# Reading an Interface: A Nanobody on Bacterial Thioredoxin

## The target and its site

The target is a bacterial thioredoxin, a small protein that reduces disulfide bonds in other proteins. The sequence may be one domain of it.

Target sequence: MSKMLKCTCLECGAISRFPADKIGDRPKCGKCGAWLITGKVAEIDLATLNKAAKNDDVPLVVDFWAPWCGPCRMMAPQFQMAAEKMQPNVRFAKINTEEHPNASQRYNIRGIPTMALFKGGREVARQSGAMQSPQIQAWVSSKA

The binder is a nanobody, a single antibody domain whose CDR loops do most of the contacting. Its residues are numbered sequentially along the chain shown, not by an antibody scheme.

Starting nanobody: EVQLVESGGGLVQAGGSLRLSCVASGITIENSAMAWYRQPPGNERDWVATIFEGEGFYADSVKGRFTVSRDNAKNTLYLQMNSLEPEDTATYYCWDYFSLIWGQGTLVTVSS

A model of the two together, with the target as the first chain:
Amino acid sequence: MSKMLKCTCLECGAISRFPADKIGDRPKCGKCGAWLITGKVAEIDLATLNKAAKNDDVPLVVDFWAPWCGPCRMMAPQFQMAAEKMQPNVRFAKINTEEHPNASQRYNIRGIPTMALFKGGREVARQSGAMQSPQIQAWVSSKA
Amino acid sequence: EVQLVESGGGLVQAGGSLRLSCVASGITIENSAMAWYRQPPGNERDWVATIFEGEGFYADSVKGRFTVSRDNAKNTLYLQMNSLEPEDTATYYCWDYFSLIWGQGTLVTVSS
């Protein structure tokens, strides 16, 4: 049997499990029915981020951003492109630090945009500053 | 020690104006992203305005009425609040995105 992967639903926060060899088969959240892996950048709150960062077996890249941040807005389409290219093996999310200033405190985010990569229950890397999609993809591949 | 100290709150009638101040110590606020948040009684803390790179950004509920600014020589962030409404009643907090520190808050009460 394939190894079971834990994956936090980025829509409702429930933790689901599915066989690793089914990661490409569009696994659904067992609680709310949303697709667990979409290739899109999910907007999440701090509670969901904390759960995913602690529990997920599927790597998660999180963009800490704010609407008033010009470089954040310039990076957004590049981050989305990376999400589409790197599915299903890596998930991408963003958290609005204007709406969630406690996320900046929790994760010590002192400048935006900052990307943080979570894998195996811990933060394994972070990168400050806006990046183009090829740079984002290379950075994630080198650290994941 | 980094500190943010708000002042200028008080009781004001609807339609009135107040200017809030946030004095920073232990850091230089020049070029920092800084913000005002407010917490209405019994509610969560809501974003009001941010100043970043000399430009002000505002929540829809305060656009056209509030202006955020800073005086780098005095290391002070300001919030000019005009045309105040009872719904603006809240404790107002200063937030610094770099030091990740809140001020203690200053209470604004708008009576009808």

Structures and binding outcomes alike are computed from predicted interfaces; none has been measured.

The site is centered on target W68, an aromatic residue in a loop beside P67. Around it lie a second loop with T97 and E98, a helix carrying P101, S104 and Q105, and a third loop with N108, I109 and R110. In the starting design, binder A33, T50, F52, F57 and Y97 pack against W68. Binder W95 covers P101 and Q105, while L100 sits among S104, Q105, N108, I109 and R110. Framework residues Y37, W47 and W102 contribute contacts with E98 or P101.

## 1. F52Y + Y97F

This variant changes two aromatic residues that both pack on target W68: F52 in CDR2 gains a hydroxyl, and Y97 in CDR3 loses one. The pair is predicted to stabilize the complex by a large margin, and it becomes the current lead. Y52 stays on W68, while F97 touches both W68 and E98. Elsewhere, T50 gains a hydrogen bond to E98 and F98 now packs on W68, though the backbone of F98 gives up its bond to R110. Both positions remain aromatic, which probably preserves the packing, but the gain cannot be divided between them.

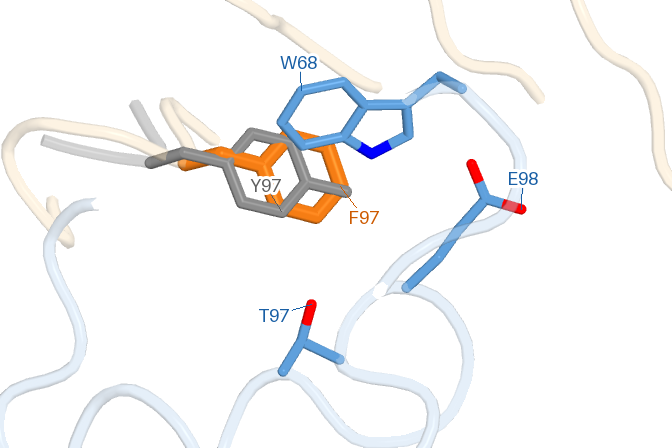
Y97F beside target W68, T97 and E98, with the old side chain in gray, the new one in orange and the target's residues in blue. These views use one predicted model apiece and draw its polar contacts as dashes; some don't hold up in repeat predictions, and the text doesn't count them.

## 2. Y52V

Y52, in CDR2, lays its ring against target W68. The mutation replaces it with valine, smaller and not aromatic. This is expected to hurt binding severely, so the current lead stands. The model finds no reliable placement for the variant, leaving no new contacts to read. A likely reason is that valine offers W68 too little surface and no ring.

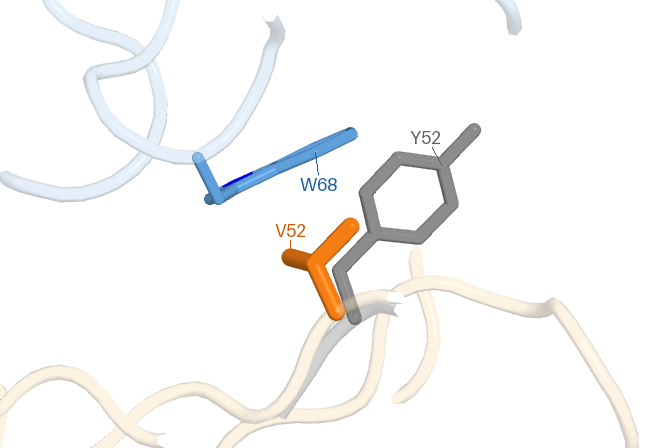
Y52V near target W68, with the variant laid onto the earlier design's pose.

## 3. W95L + F98L

Two CDR3 aromatics become leucine here. W95 packs on target P101 and Q105; F98 packs on W68. The variant is predicted to destabilize the complex strongly, and the current lead is kept. Its binding pose is too uncertain to assign contacts. Leucine is still greasy, so the loss of aromatic bulk is the more plausible problem, though the two mutations cannot be separated.

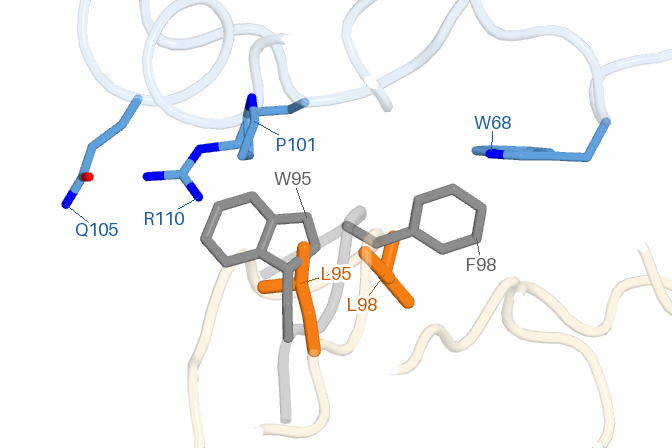
W95L and F98L in the region of target W68, P101, Q105 and R110.

## 4. W95V + S99W

Again W95 is changed, this time to valine, removing the large ring over P101 and Q105. Alongside it, S99 becomes tryptophan; in the current lead, the backbone of S99 hydrogen-bonds to target R110. A large loss of predicted affinity follows, and the lead does not change. No dependable interface emerges from the model. Shrinking one side chain while greatly enlarging a near neighbor may upset the fit of CDR3, but the blame cannot be assigned to either one.

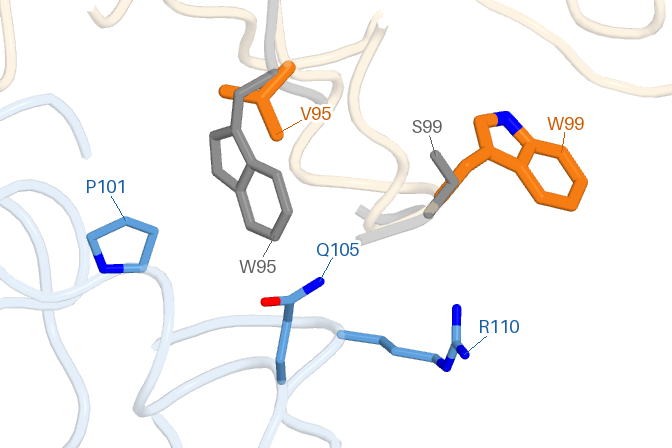
W95V and S99W near target P101, Q105 and R110, with the variant laid onto the earlier design's pose.

## 5. L100E

L100, in CDR3, packs among target S104, Q105, N108, I109 and R110, and its backbone hydrogen-bonds to Q105. The mutation puts a negatively charged glutamate there. It is expected to hurt badly, and the current lead is retained. The variant has no pose firm enough to interpret. Although R110 is positively charged, its presence evidently does not rescue the change in the model; the likely cost is placing a charge where an apolar side chain was packed.

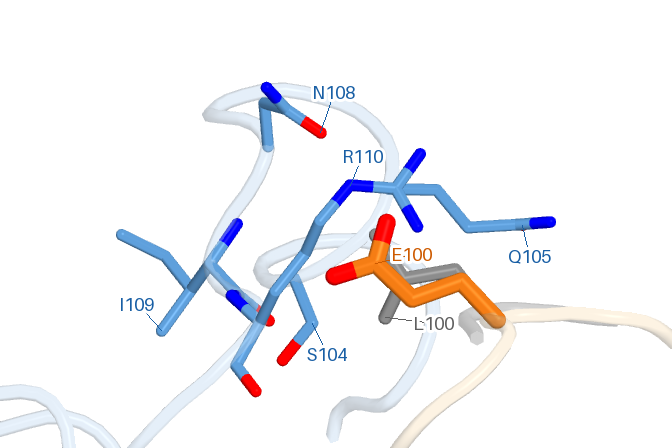
L100E near target S104, Q105, N108, I109 and R110, with the variant laid onto the earlier design's pose.

## 6. N31D + G56T

These mutations lie in CDR1 and CDR2. Neither N31 nor G56 holds a steady contact with the target. N31D introduces a negative charge, and G56T adds a small polar side chain to a glycine. Together they are predicted to stabilize the complex by a plain margin, so both are carried into the new current lead. Neither new residue makes a steady contact either. The contacts therefore do not explain the gain, nor show which mutation matters.

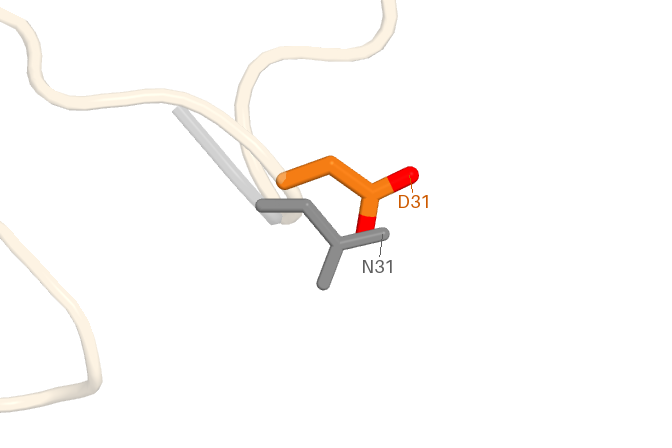
N31D in the binder, with no target residue close enough to be drawn.

## 7. T50G + F57N

Both mutations fall in CDR2. T50 packs on target W68 and hydrogen-bonds to E98; F57 also packs on W68. Glycine removes the first side chain, and asparagine replaces the second with a smaller, polar one. The predicted damage is large, leaving the current lead in place. The model gives no clear binding arrangement. Losing side-chain surface at two points around W68 is a reasonable explanation, with the individual shares unknown.

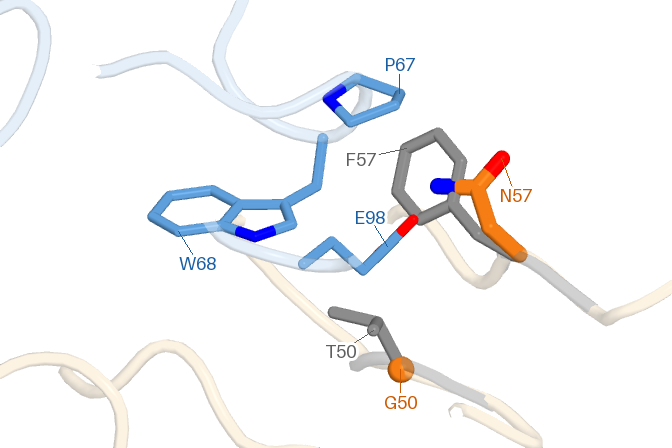
T50G and F57N near target P67, W68 and E98, with the variant laid onto the earlier design's pose.

## 8. S99A

S99 meets target R110 through a backbone hydrogen bond. The mutation to alanine removes only the side-chain hydroxyl. Predicted binding is essentially unchanged, and the current lead is not replaced. A99 keeps the same backbone bond to R110. This fits a position where the backbone does the visible work and a small side chain is enough.

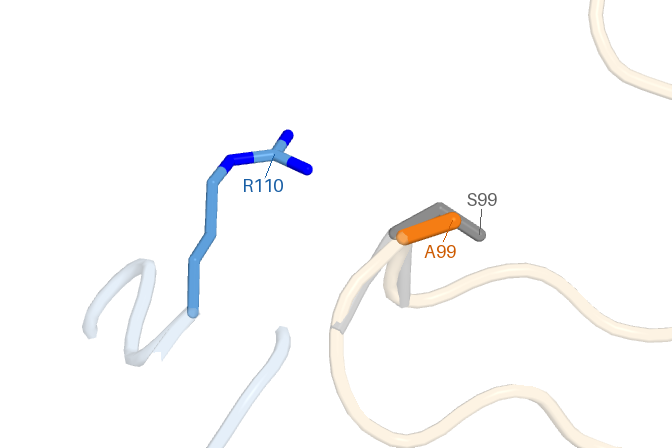
S99A beside target R110.

## 9. Y52S + L100F

Y52 packs on target W68, and L100 fills the region around S104, Q105, N108, I109 and R110. The variant trades the tyrosine for a small serine and the leucine for a bulkier, aromatic phenylalanine. It is predicted to destabilize the complex greatly; the lead remains as it was. No trustworthy contacts can be drawn from the result. Loss of the ring at position 52 probably contributes, as serine cannot cover W68 in the same way, but the effect of L100F is not isolated.

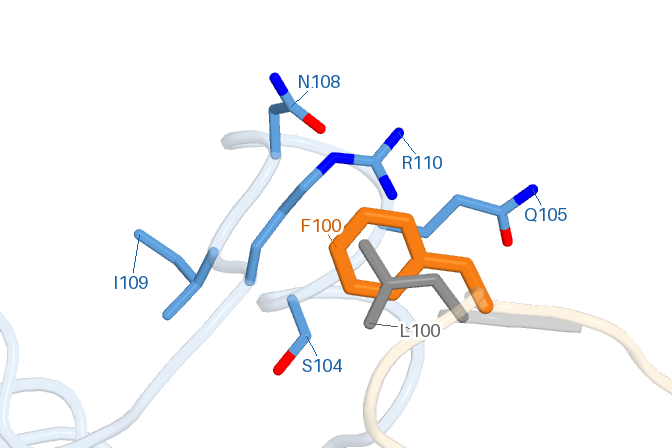
L100F near target S104, Q105, N108, I109 and R110.

## 10. F57R

F57 packs on target W68 from CDR2. The mutation replaces its ring with a long, positively charged arginine. This is expected to help by a plain margin, and F57R joins the current lead. R57 still packs on W68, now also reaches P67, and forms a salt bridge with E98. The opposite charges offer a likely reason for the gain, since contact with W68 is kept as well.

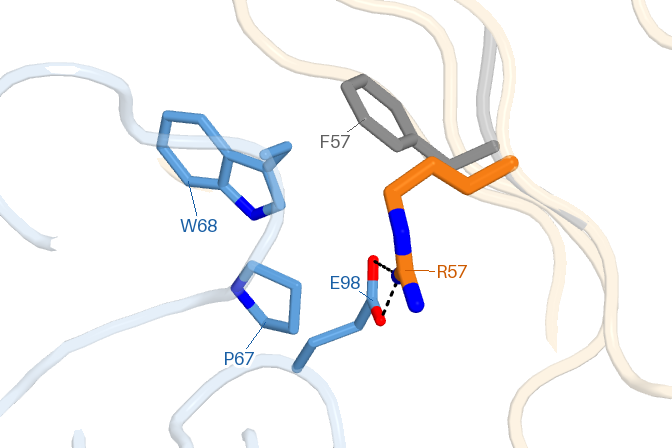
F57R beside target P67, W68 and E98.

## 11. R57Y + F97H

R57 packs on target P67 and W68 and pairs with E98; F97 packs on W68 and E98. This variant puts tyrosine at the first position and histidine at the second. The complex is predicted to be much weaker, and the current lead holds. Y57 and H97 both still pack on W68, but the contacts with P67 and E98 are gone from these positions. Losing the charge pair with E98 may explain part of the drop, though the mutations were made together.

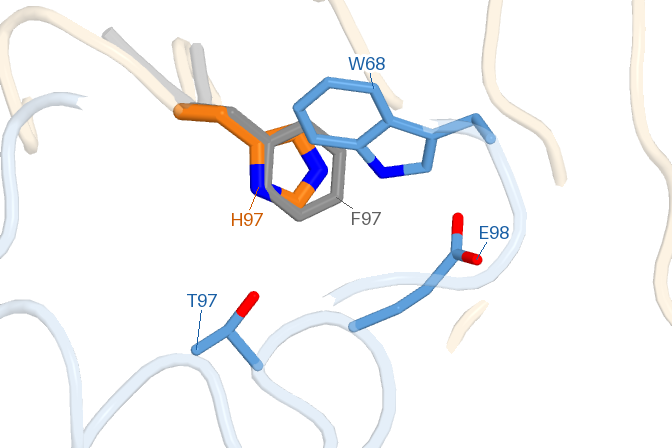
F97H beside target W68, T97 and E98.

## 12. F97E

F97, in CDR3, packs on target W68 and E98. The mutation substitutes a negatively charged glutamate. A severe loss is predicted, so F97 stays in the current lead. The variant's position on the target cannot be modelled with confidence. Glutamate lacks the aromatic ring and would bring a negative charge near E98, which is also negative; both plausibly count against it.

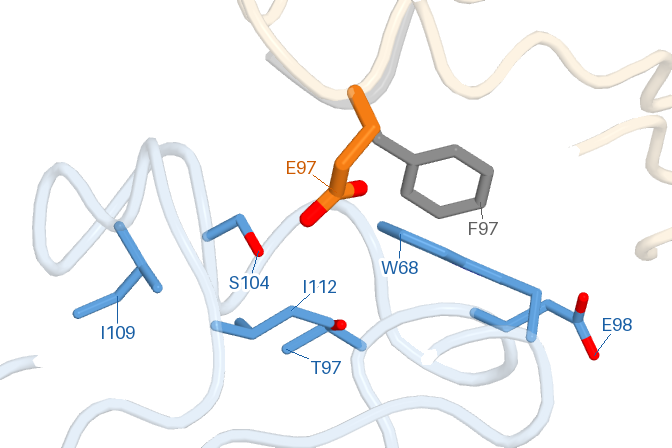
F97E near target W68, T97, E98, S104, I109 and I112, with the variant laid onto the earlier design's pose.

## 13. F97W + L100D

Here F97 becomes the larger aromatic tryptophan, and L100 becomes a short, negatively charged aspartate. F97 packs on target W68 and E98; L100 packs across S104 to R110 and bonds to Q105 through its backbone. The change is expected to hurt strongly, and the lead is untouched. No settled interface is found. A charge in place of the apolar L100 is a likely contributor, while the merit of F97W alone stays unknown.

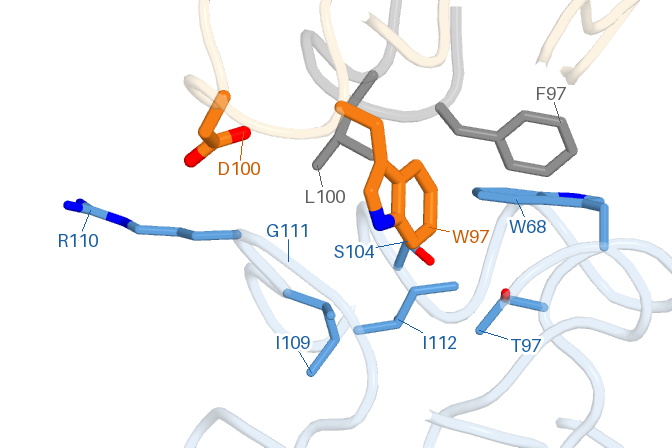
F97W and L100D in the region of target W68, T97, S104, I109, R110, G111 and I112.

## 14. R57G + L100F

Glycine replaces R57, which contacts target P67, W68 and E98, and phenylalanine replaces L100, which packs around S104, Q105, N108, I109 and R110. Predicted binding falls sharply, so neither mutation is adopted. The contacts of the variant cannot be resolved. Glycine has no side chain to form the salt bridge or cover W68, a probable part of the loss; L100F again comes with a partner.

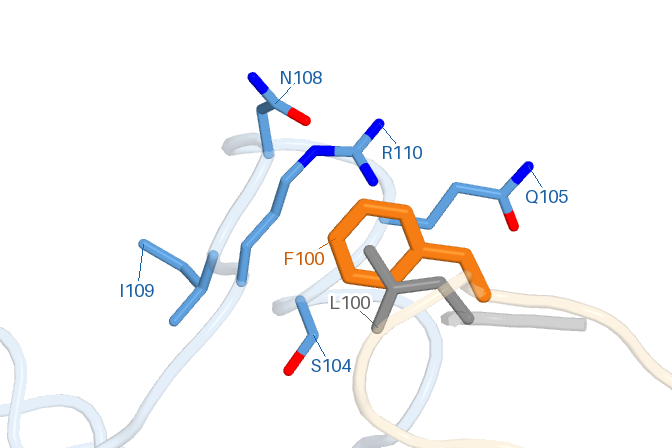
L100F near target S104, Q105, N108, I109 and R110.

## 15. R57K + F98W

R57 makes a salt bridge with target E98 and packs on P67 and W68; F98 packs on W68. Lysine preserves the positive charge at 57, while tryptophan enlarges the ring at 98. The pair is predicted to destabilize the complex by a large margin, and the current lead survives. K57 touches only W68, without the salt bridge. W98 keeps W68 and adds G111 and I112. Extra contacts evidently do not ensure better predicted binding; the missing charge pair may matter, but the two effects are entangled.

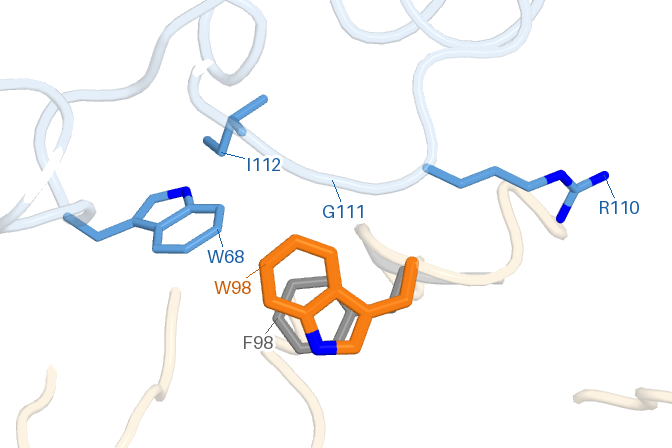
F98W beside target W68, R110, G111 and I112.

## 16. F97N + F98Y

Two neighboring CDR3 phenylalanines change: F97, on target W68 and E98, becomes a small polar asparagine, and F98, on W68, gains a hydroxyl as tyrosine. The variant is expected to hurt by a plain margin, and the current lead is kept. N97 still meets W68 but not E98, while Y98 leaves W68 for only a slight contact with R110. Reduced aromatic cover over W68 is a likely reason, shared between the two mutations.

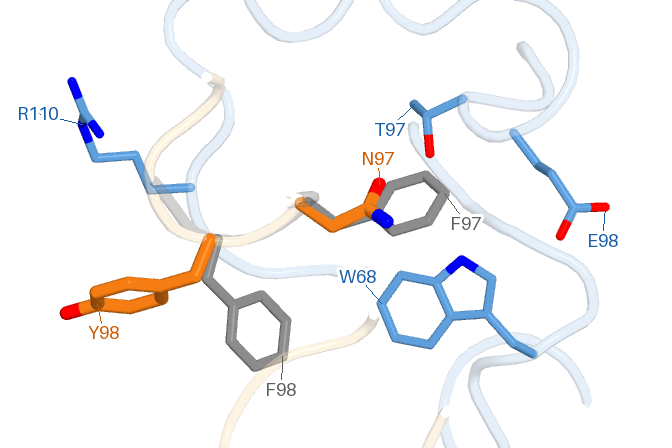
F97N and F98Y beside target W68, T97, E98 and R110.

## The final design

The best design overall is the variant reached with F57R, which also carries F52Y, Y97F, N31D and G56T. Its predicted advantage over the start is large, and its modelled interface is confident.

Final nanobody: EVQLVESGGGLVQAGGSLRLSCVASGITIEDSAMAWYRQPPGNERDWVATIYEGETRYADSVKGRFTVSRDNAKNTLYLQMNSLEPEDTATYYCWDFFSLIWGQGTLVTVSS

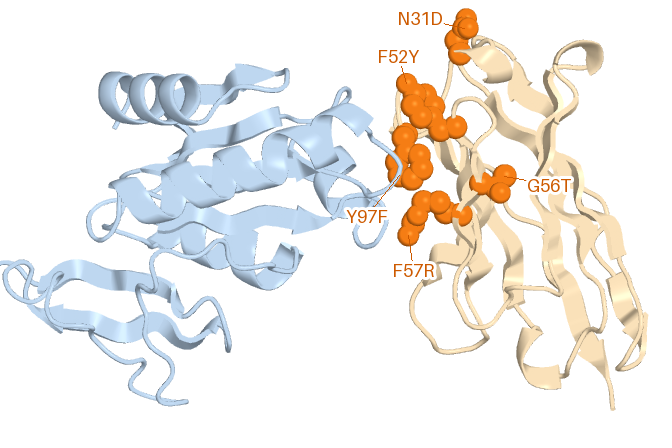
The whole final complex, with the target in pale blue, the binder in pale orange and the side chains that differ from the start as orange spheres.

## What this target wants from a binder

The predictions favor a broad cover over target W68. Binder position 52 wants an aromatic ring: phenylalanine and tyrosine both pack there, and valine alone is costly. Position 97 also favors phenylalanine; glutamate alone is strongly unfavorable, while histidine, asparagine and tryptophan were tried only with partners. F98 belongs to the same aromatic cluster, though no replacement was tested by itself.

Beside W68, target E98 rewards a positive charge at position 57. Arginine is favored over phenylalanine; lysine is less promising in the model, with doubt because F98W came with it. T50 also contacts W68 and E98 and seems worth keeping, although its loss was tested only beside F57N.

Along the helix and the neighboring loop, keep W95 for its broad contact with P101 and Q105, again with doubt, since its replacements were paired. Position 100 favors leucine: avoid glutamate, and treat aspartate and phenylalanine with caution. Position 99 tolerates serine or alanine while its backbone meets R110. Finally, N31D + G56T is worth keeping as a pair, even though the contacts do not reveal why it helps.